The target is a Myxococcota protein annotated as containing a methylated-DNA-[protein]-cysteine S-methyltransferase DNA binding domain. Its site is one face of a helix and the loop that follows.

Target sequence: MTPLAHEIYRQLLRHIRANKHSITYAELAAAVSKKLPTHQRSTTFHAALGEVTAACRAAELPCLPAIVWSAAAHRPSSGYYSIAHPRARTEKSQLEAWEREHASVVRDTARFPPTL

Starting 70-residue minibinder: SDEEIVKEWVDSFKESVDLMTDASEETLRRFMEHFLRDAFPIEPNLSPEARKKLAELVKKAFEERVRAMQ

Computed backbone of the complex, before any changes:
Amino acid sequence: MTPLAHEIYRQLLRHIRANKHSITYAELAAAVSKKLPTHQRSTTFHAALGEVTAACRAAELPCLPAIVWSAAAHRPSSGYYSIAHPRARTEKSQLEAWEREHASVVRDTARFPPTL
Amino acid sequence: SDEEIVKEWVDSFKESVDLMTDASEETLRRFMEHFLRDAFPIEPNLSPEARKKLAELVKKAFEERVRAMQ
């Protein structure tokens, strides 16, 4: 994973270990920006978040980025679904898949290693 | 429109710096410089006038955020 993806993973892991089970894209980007400047509209930020999603899948872990959502849309971005749930094509199936993945992240918090 | 795009980017900048509650002025300045450099490739169709306006409004928002640190 790129350095930005590693920092995103570290911040997300820190977040769930503090018993915080959701974070907005803006909040995550701001947390990461203290070390590696980025922002919620950045294409490199979203690409790096996608690397984390894919790495979780490859490691047979729940997709940790399921805890990230848009405050305006009240759901994850399309980029999350294209990687985590590519066969979920309706709004209903996407929300159901996201809810399951989010619950798995919360349930399996202890399984996430310090680094991927 | 260019005006709507500029507003969206300025609003995003303001939100970002407000969320960086413990950042130093130096950290906020480095972030502002990065933010502007990154916005222009993402919005290649902004007119030169709109780009100047975006940079002006972002700098103004930065200065307001730094003033609020006092």

The target's helix presents A26, E27, A30, S33 and K34, and its loop presents P37, T38, H39, Q40, R41 and S42. The binder covers them with its first two helices and adjoining loops. All structures and binding outcomes here are computed, not measured. Swaps are always in the binder, and each mutant is compared with the parent, the best design up to that point.

Here M20F/F31W is examined. Loop residue M20 rests on the target's A30 and S33, and F31, in helix 2, lies against the target's H39. Predicted binding is enhanced, and the mutant becomes the parent. F20 keeps the methionine's partners, while W31 meets the target's P37 and hydrogen-bonds to the backbone of T38. Tryptophan's ring NH offers a donor that phenylalanine lacks, though either swap could supply the gain.

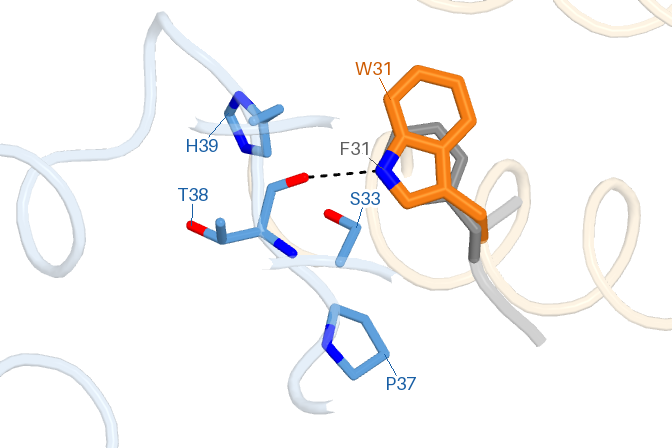
F31W beside the target's S33, P37, T38 and H39, with the old side chain gray, the new one orange and target residues blue. These views use one predicted model apiece and draw its polar contacts as dashes; the text goes by what most predictions agree on, which may be fewer bonds.

L19A shortens a helix 1 leucine that touches the target's A26, E27 and A30. The sequence containing it is predicted to bind more tightly and is carried forward. A19 still reaches A26 and E27. Elsewhere, binder W31 gains a hydrogen bond to the target's S33, and binder I42 eases off the target's T43. A smaller side chain may let the helices settle together more favorably.

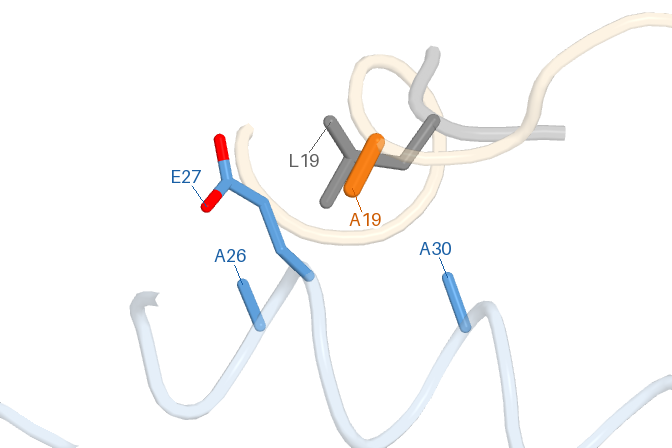
L19A with the target's A26, E27 and A30.

H34F/D38N alters helix 2, where H34 sits on the target's P37 and hydrogen-bonds to its backbone, and D38 hydrogen-bonds to the target's H39. The short version: likely much worse binding. The modelled binder shifts to another pose, with F34 among the target's W69, W98, E99 and H102, and N38 by its S22 and W69. Losing a polar ring and a charge together may undo the hold on the loop.

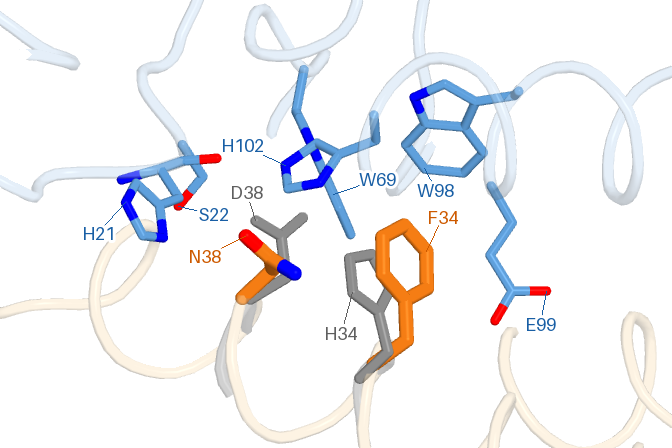
H34F/D38N with the two binders overlaid, near the target's H21, S22, W69, W98, E99 and H102.

A19L/E43D restores the leucine over the target's A26 and E27 and shortens loop residue E43, which forms a salt bridge with the target's R41. Against the parent, the predicted advantage goes heavily to the parent. The mutant has no reliable placement on the target. An earlier design docked with L19 and differs from this one only at 43, which implicates the aspartate, though its shorter reach may not be the whole explanation.

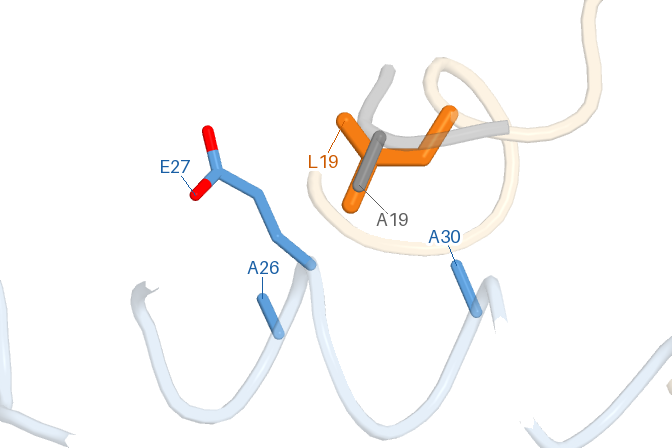
A19L facing the target's A26, E27 and A30.

Next comes A19V/H34E/I42E. A19 contacts the target's helix, H34 holds its P37, and I42 in helix 2 only grazes its H39 through T43. Computed binding is greatly diminished, and the docking becomes uncertain. Valine is a poor helix former, and the glutamates replace a hydrogen-bond donor and a hydrophobic side chain with negative charge. Any of these could be responsible.

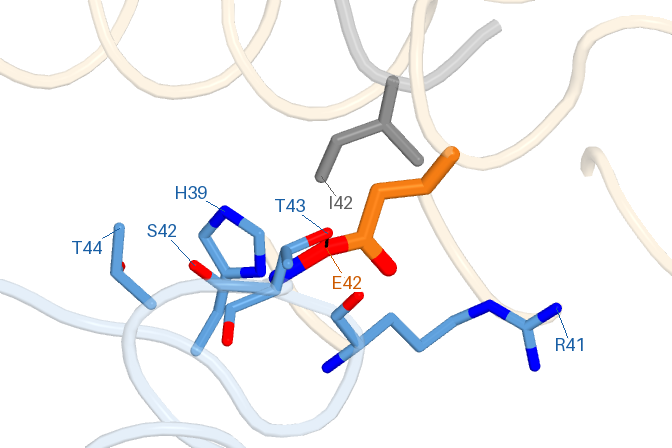
I42E near the target's H39, R41, S42, T43 and T44.

V17I enlarges a helix 1 residue with no lasting target contact. This sequence is predicted to bind about as tightly as the parent, which is retained. I17 also stays clear of the target, so a conservative swap plausibly matters little. Binder W31 loses its hydrogen bond to the target's S33, suggesting that this bond is not decisive alone.

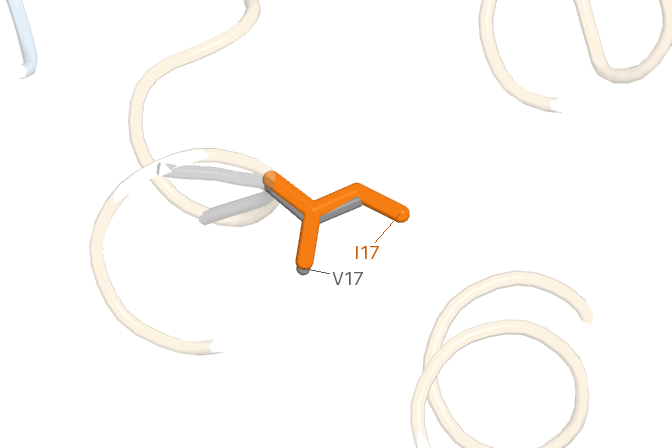
V17I, with no target residue close enough to draw.

In S16V/F20L/F35M, helix 1 residue S16 lightly brushes the target's A26, A30 and Q40, F20 covers its A30 and S33, and F35 in helix 2 leans on its H39. In short, binding is likely far worse. No dependable pose emerges. Two flat rings are lost while a branched side chain enters a possibly tight spot, and the effects cannot be separated.

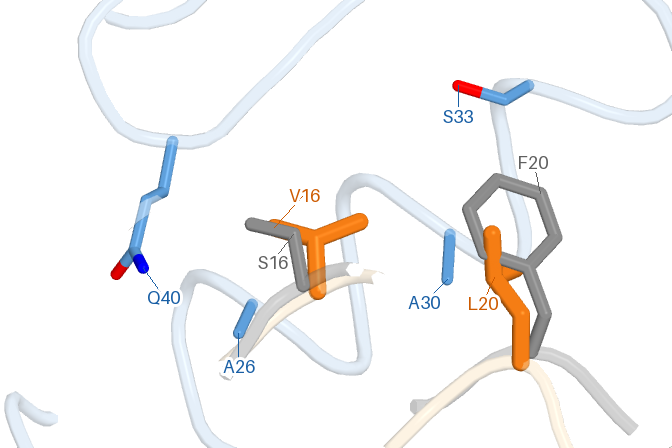
F20L and S16V overlaid on the parent's pose, with the target's A26, A30, S33 and Q40.

W9A removes a helix 1 indole that lies against the target's H39 and R41. Predicted binding favors the parent by a wide margin, and the mutant cannot be placed with confidence. This lone swap marks W9 as important. Its broad ring probably suits the flat histidine and arginine side chains, and it may also brace the binder's own fold.

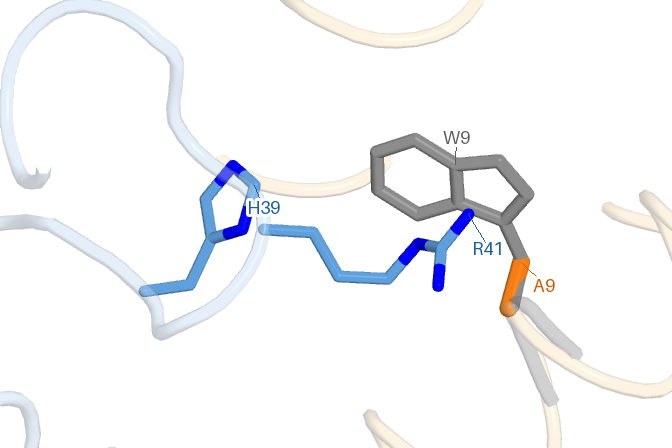
W9A overlaid on the parent's pose, with the target's H39 and R41.

Here S16I/F35Q/E43Y is examined. S16 skims the site, F35 contacts the target's H39, and E43 pairs with its R41. Modelled binding is sharply diminished, with no settled pose. Crowding at 16, a polar group replacing the ring at 35 and lost charge at 43 are all candidates.

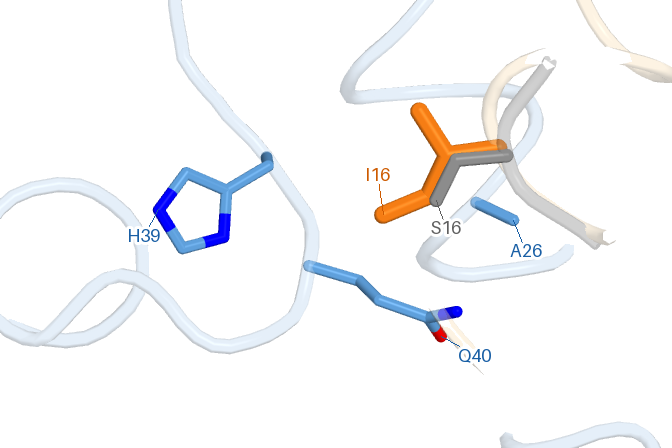
S16I overlaid on the parent's pose, with the target's A26, H39 and Q40.

W9D/S16Q/F20N changes the tryptophan on the target's H39 and R41, the serine near its A26, and the phenylalanine on its A30 and S33. The sequence is predicted to bind far more loosely, and its position is unresolved. Although aspartate could in principle pair with the target's R41, losing W9 may be enough to explain the result, as with W9A.

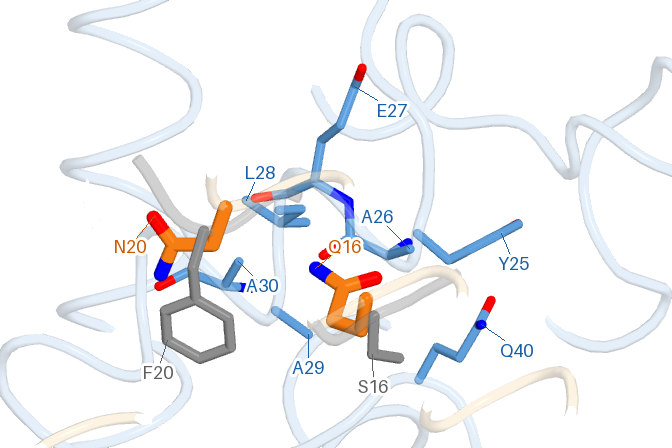
S16Q and F20N overlaid on the parent's pose, with target residues including A26, E27, A30 and Q40.

D18E/T27Q/P41G changes one residue in helix 1 and two in helix 2, none in steady contact with the target. The short version: likely better binding, and this mutant is the new parent. The new residues also stay off the target. Binder D22 regains a salt bridge with the target's K34, seen in the starting design, while binder E43 loses its bridge to R41. A small change in helix shape or seating is possible, but the contacts do not identify a cause.

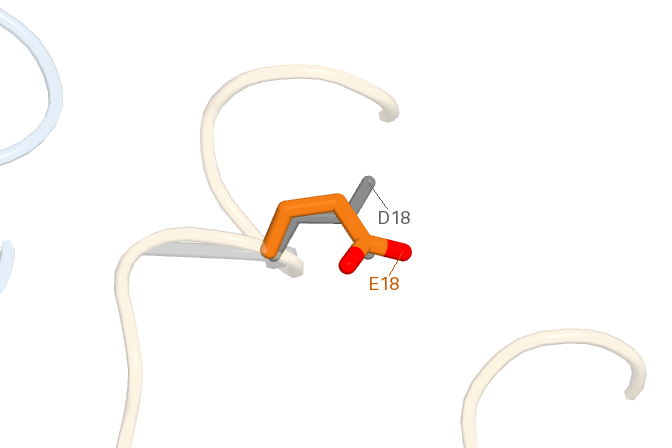
D18E, with no target residue close enough to draw.

H34V/M69L changes the histidine on the target's P37 and a helix 3 methionine away from the interface. Compared with the parent, the mutant is at a predicted disadvantage. V34 still touches P37 but cannot hydrogen-bond to its backbone, and L69 makes no steady contact. The missing bond is the likelier cause, although the swaps are not tested separately.

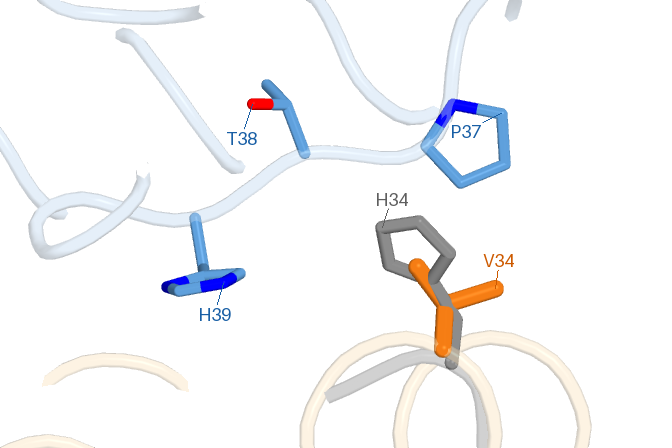
H34V beside the target's P37, T38 and H39.

Now S12D/F20M/W31F is examined. S12, in helix 1, hydrogen-bonds to the target's Q40 and touches R41. F20 covers the target's A30 and S33, and W31 bonds to its S33 and T38 backbone while resting on H39. Predicted binding is greatly diminished, without a credible pose. The starting design docked with M20 and F31, which casts suspicion on D12, but the reversions also remove W31's donor and may cost more in this background.

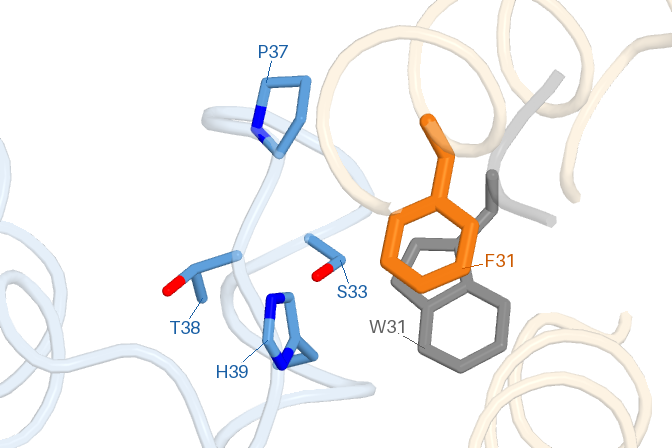
W31F with the target's S33, P37, T38 and H39.

E15R reverses the charge of a helix 1 residue that touches the target's A26 and hydrogen-bonds to its Q40. The mutant is expected to bind much more loosely, and no trustworthy complex forms in the model. Arginine cannot accept a hydrogen bond as glutamate does, and it brings bulk and positive charge toward a loop that already carries the target's R41.

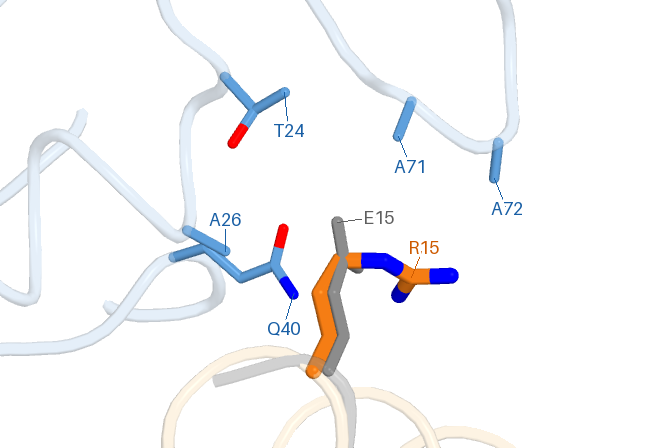
E15R overlaid on the parent's pose, with the target's T24, A26, Q40, A71 and A72.

F20W enlarges the ring on the target's A30 and S33. In brief, binding is likely much worse, and the binder's placement is uncertain. Being aromatic is evidently not enough. The indole may be too large for this patch or for the binder's own loop.

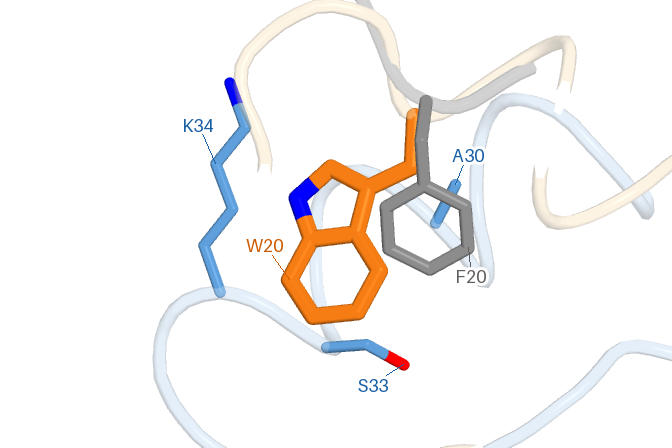
F20W by the target's A30, S33 and K34.

F20N puts a small amide at the same spot, over the target's A30 and S33. The predicted advantage lies strongly with the parent, and the mutant again lacks a reliable pose. Asparagine probably covers the alanine's methyl group poorly. Together with F20W, this suggests that both size and hydrophobicity matter.

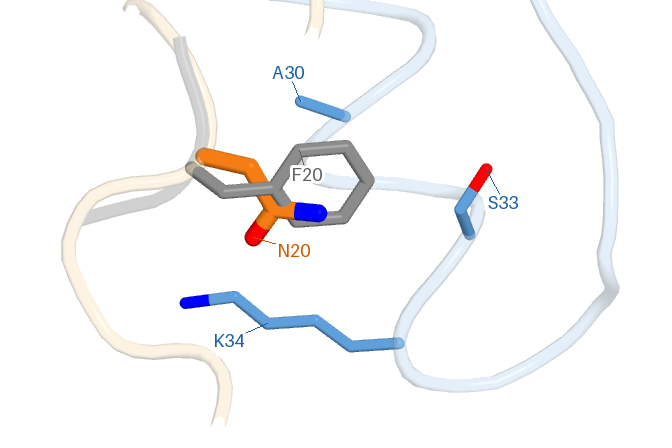
F20N by the target's A30, S33 and K34.

Here D22Q/H34I/E43M is examined. Loop residue D22 pairs with the target's K34, H34 bonds to its P37 backbone, and E43 now only grazes its R41. Computed binding is severely diminished, and the pose is undetermined. Glutamine cannot form the salt bridge and isoleucine cannot donate the hydrogen bond, so losses at both places may add up.

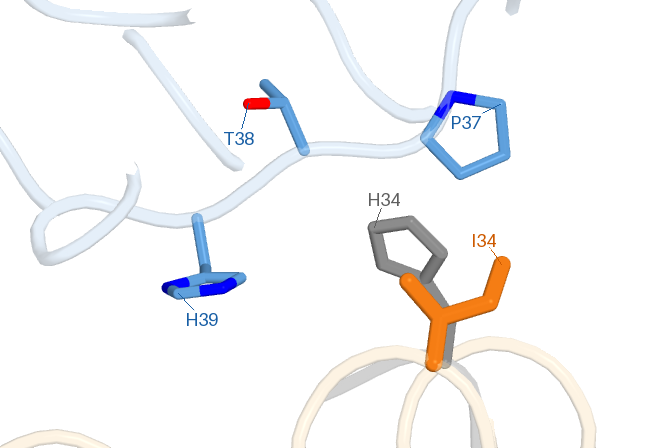
H34I beside the target's P37, T38 and H39.

W31Y replaces the indole that bonds to the target's S33 and T38 backbone and rests on its H39. The sequence is predicted to bind more loosely. Y31 touches S33 and H39 but makes neither hydrogen bond. Binder F20 slides from the target's S33 to K34, and binder D22 loses its salt bridge. New backbone hydrogen bonds, from binder S12 to target Q40 and binder T21 to target K34, apparently do not compensate. Tyrosine's hydroxyl is probably misplaced for the job of the indole NH.

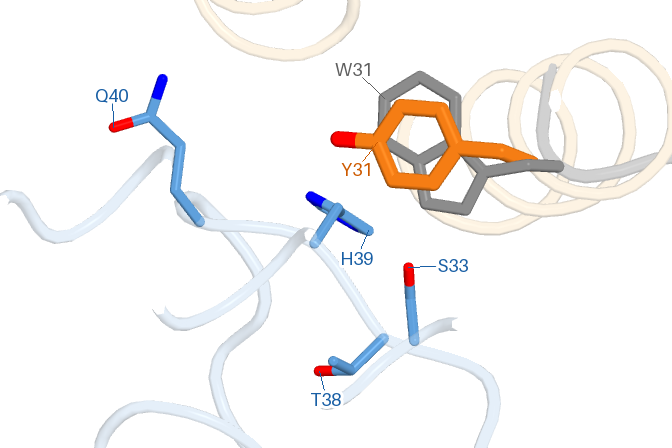
W31Y with the target's S33, T38, H39 and Q40.

The best design overall carries D18E/L19A/M20F/T27Q/F31W/P41G. Its modelled interface is confident, and it is predicted to bind far better than the start.

Final sequence: SDEEIVKEWVDSFKESVEAFTDASEEQLRRWMEHFLRDAFGIEPNLSPEARKKLAELVKKAFEERVRAMQ

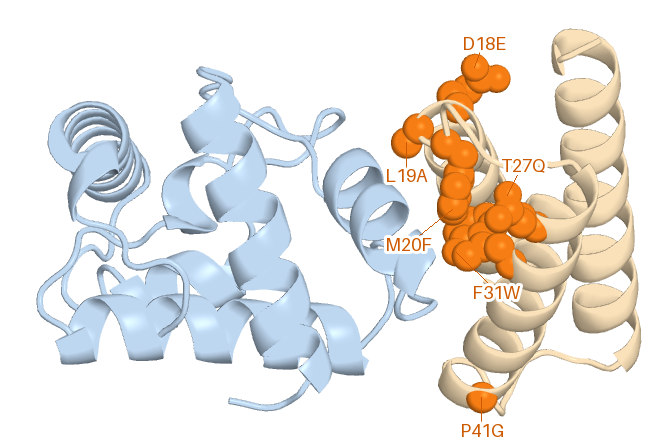
The final complex, with the target pale blue, the binder pale orange and side chains that differ from the start as orange spheres.

The predictions favor a binder that surrounds the target's loop with rings and well-placed polar groups. Binder W9 covers the target's H39 and R41, and W31 meets H39 while bonding to S33 and the T38 backbone. Histidine at 34 appears to suit the P37 backbone, and binder F35 and D38 also engage H39, though these three are only changed in combinations. Binder E15 and S12 hydrogen-bond to the target's Q40, while the acidic E8 and D22 pair with its R41 and K34.

Against the target's helix, the predictions favor a small alanine at binder position 19 and a phenylalanine-sized hydrophobe at 20. They argue against alanine at 9, arginine at 15, tryptophan or asparagine at 20, and tyrosine at 31. With less certainty, they also discourage enlarging S16, shortening E43 or giving up the hydrogen bond at 34.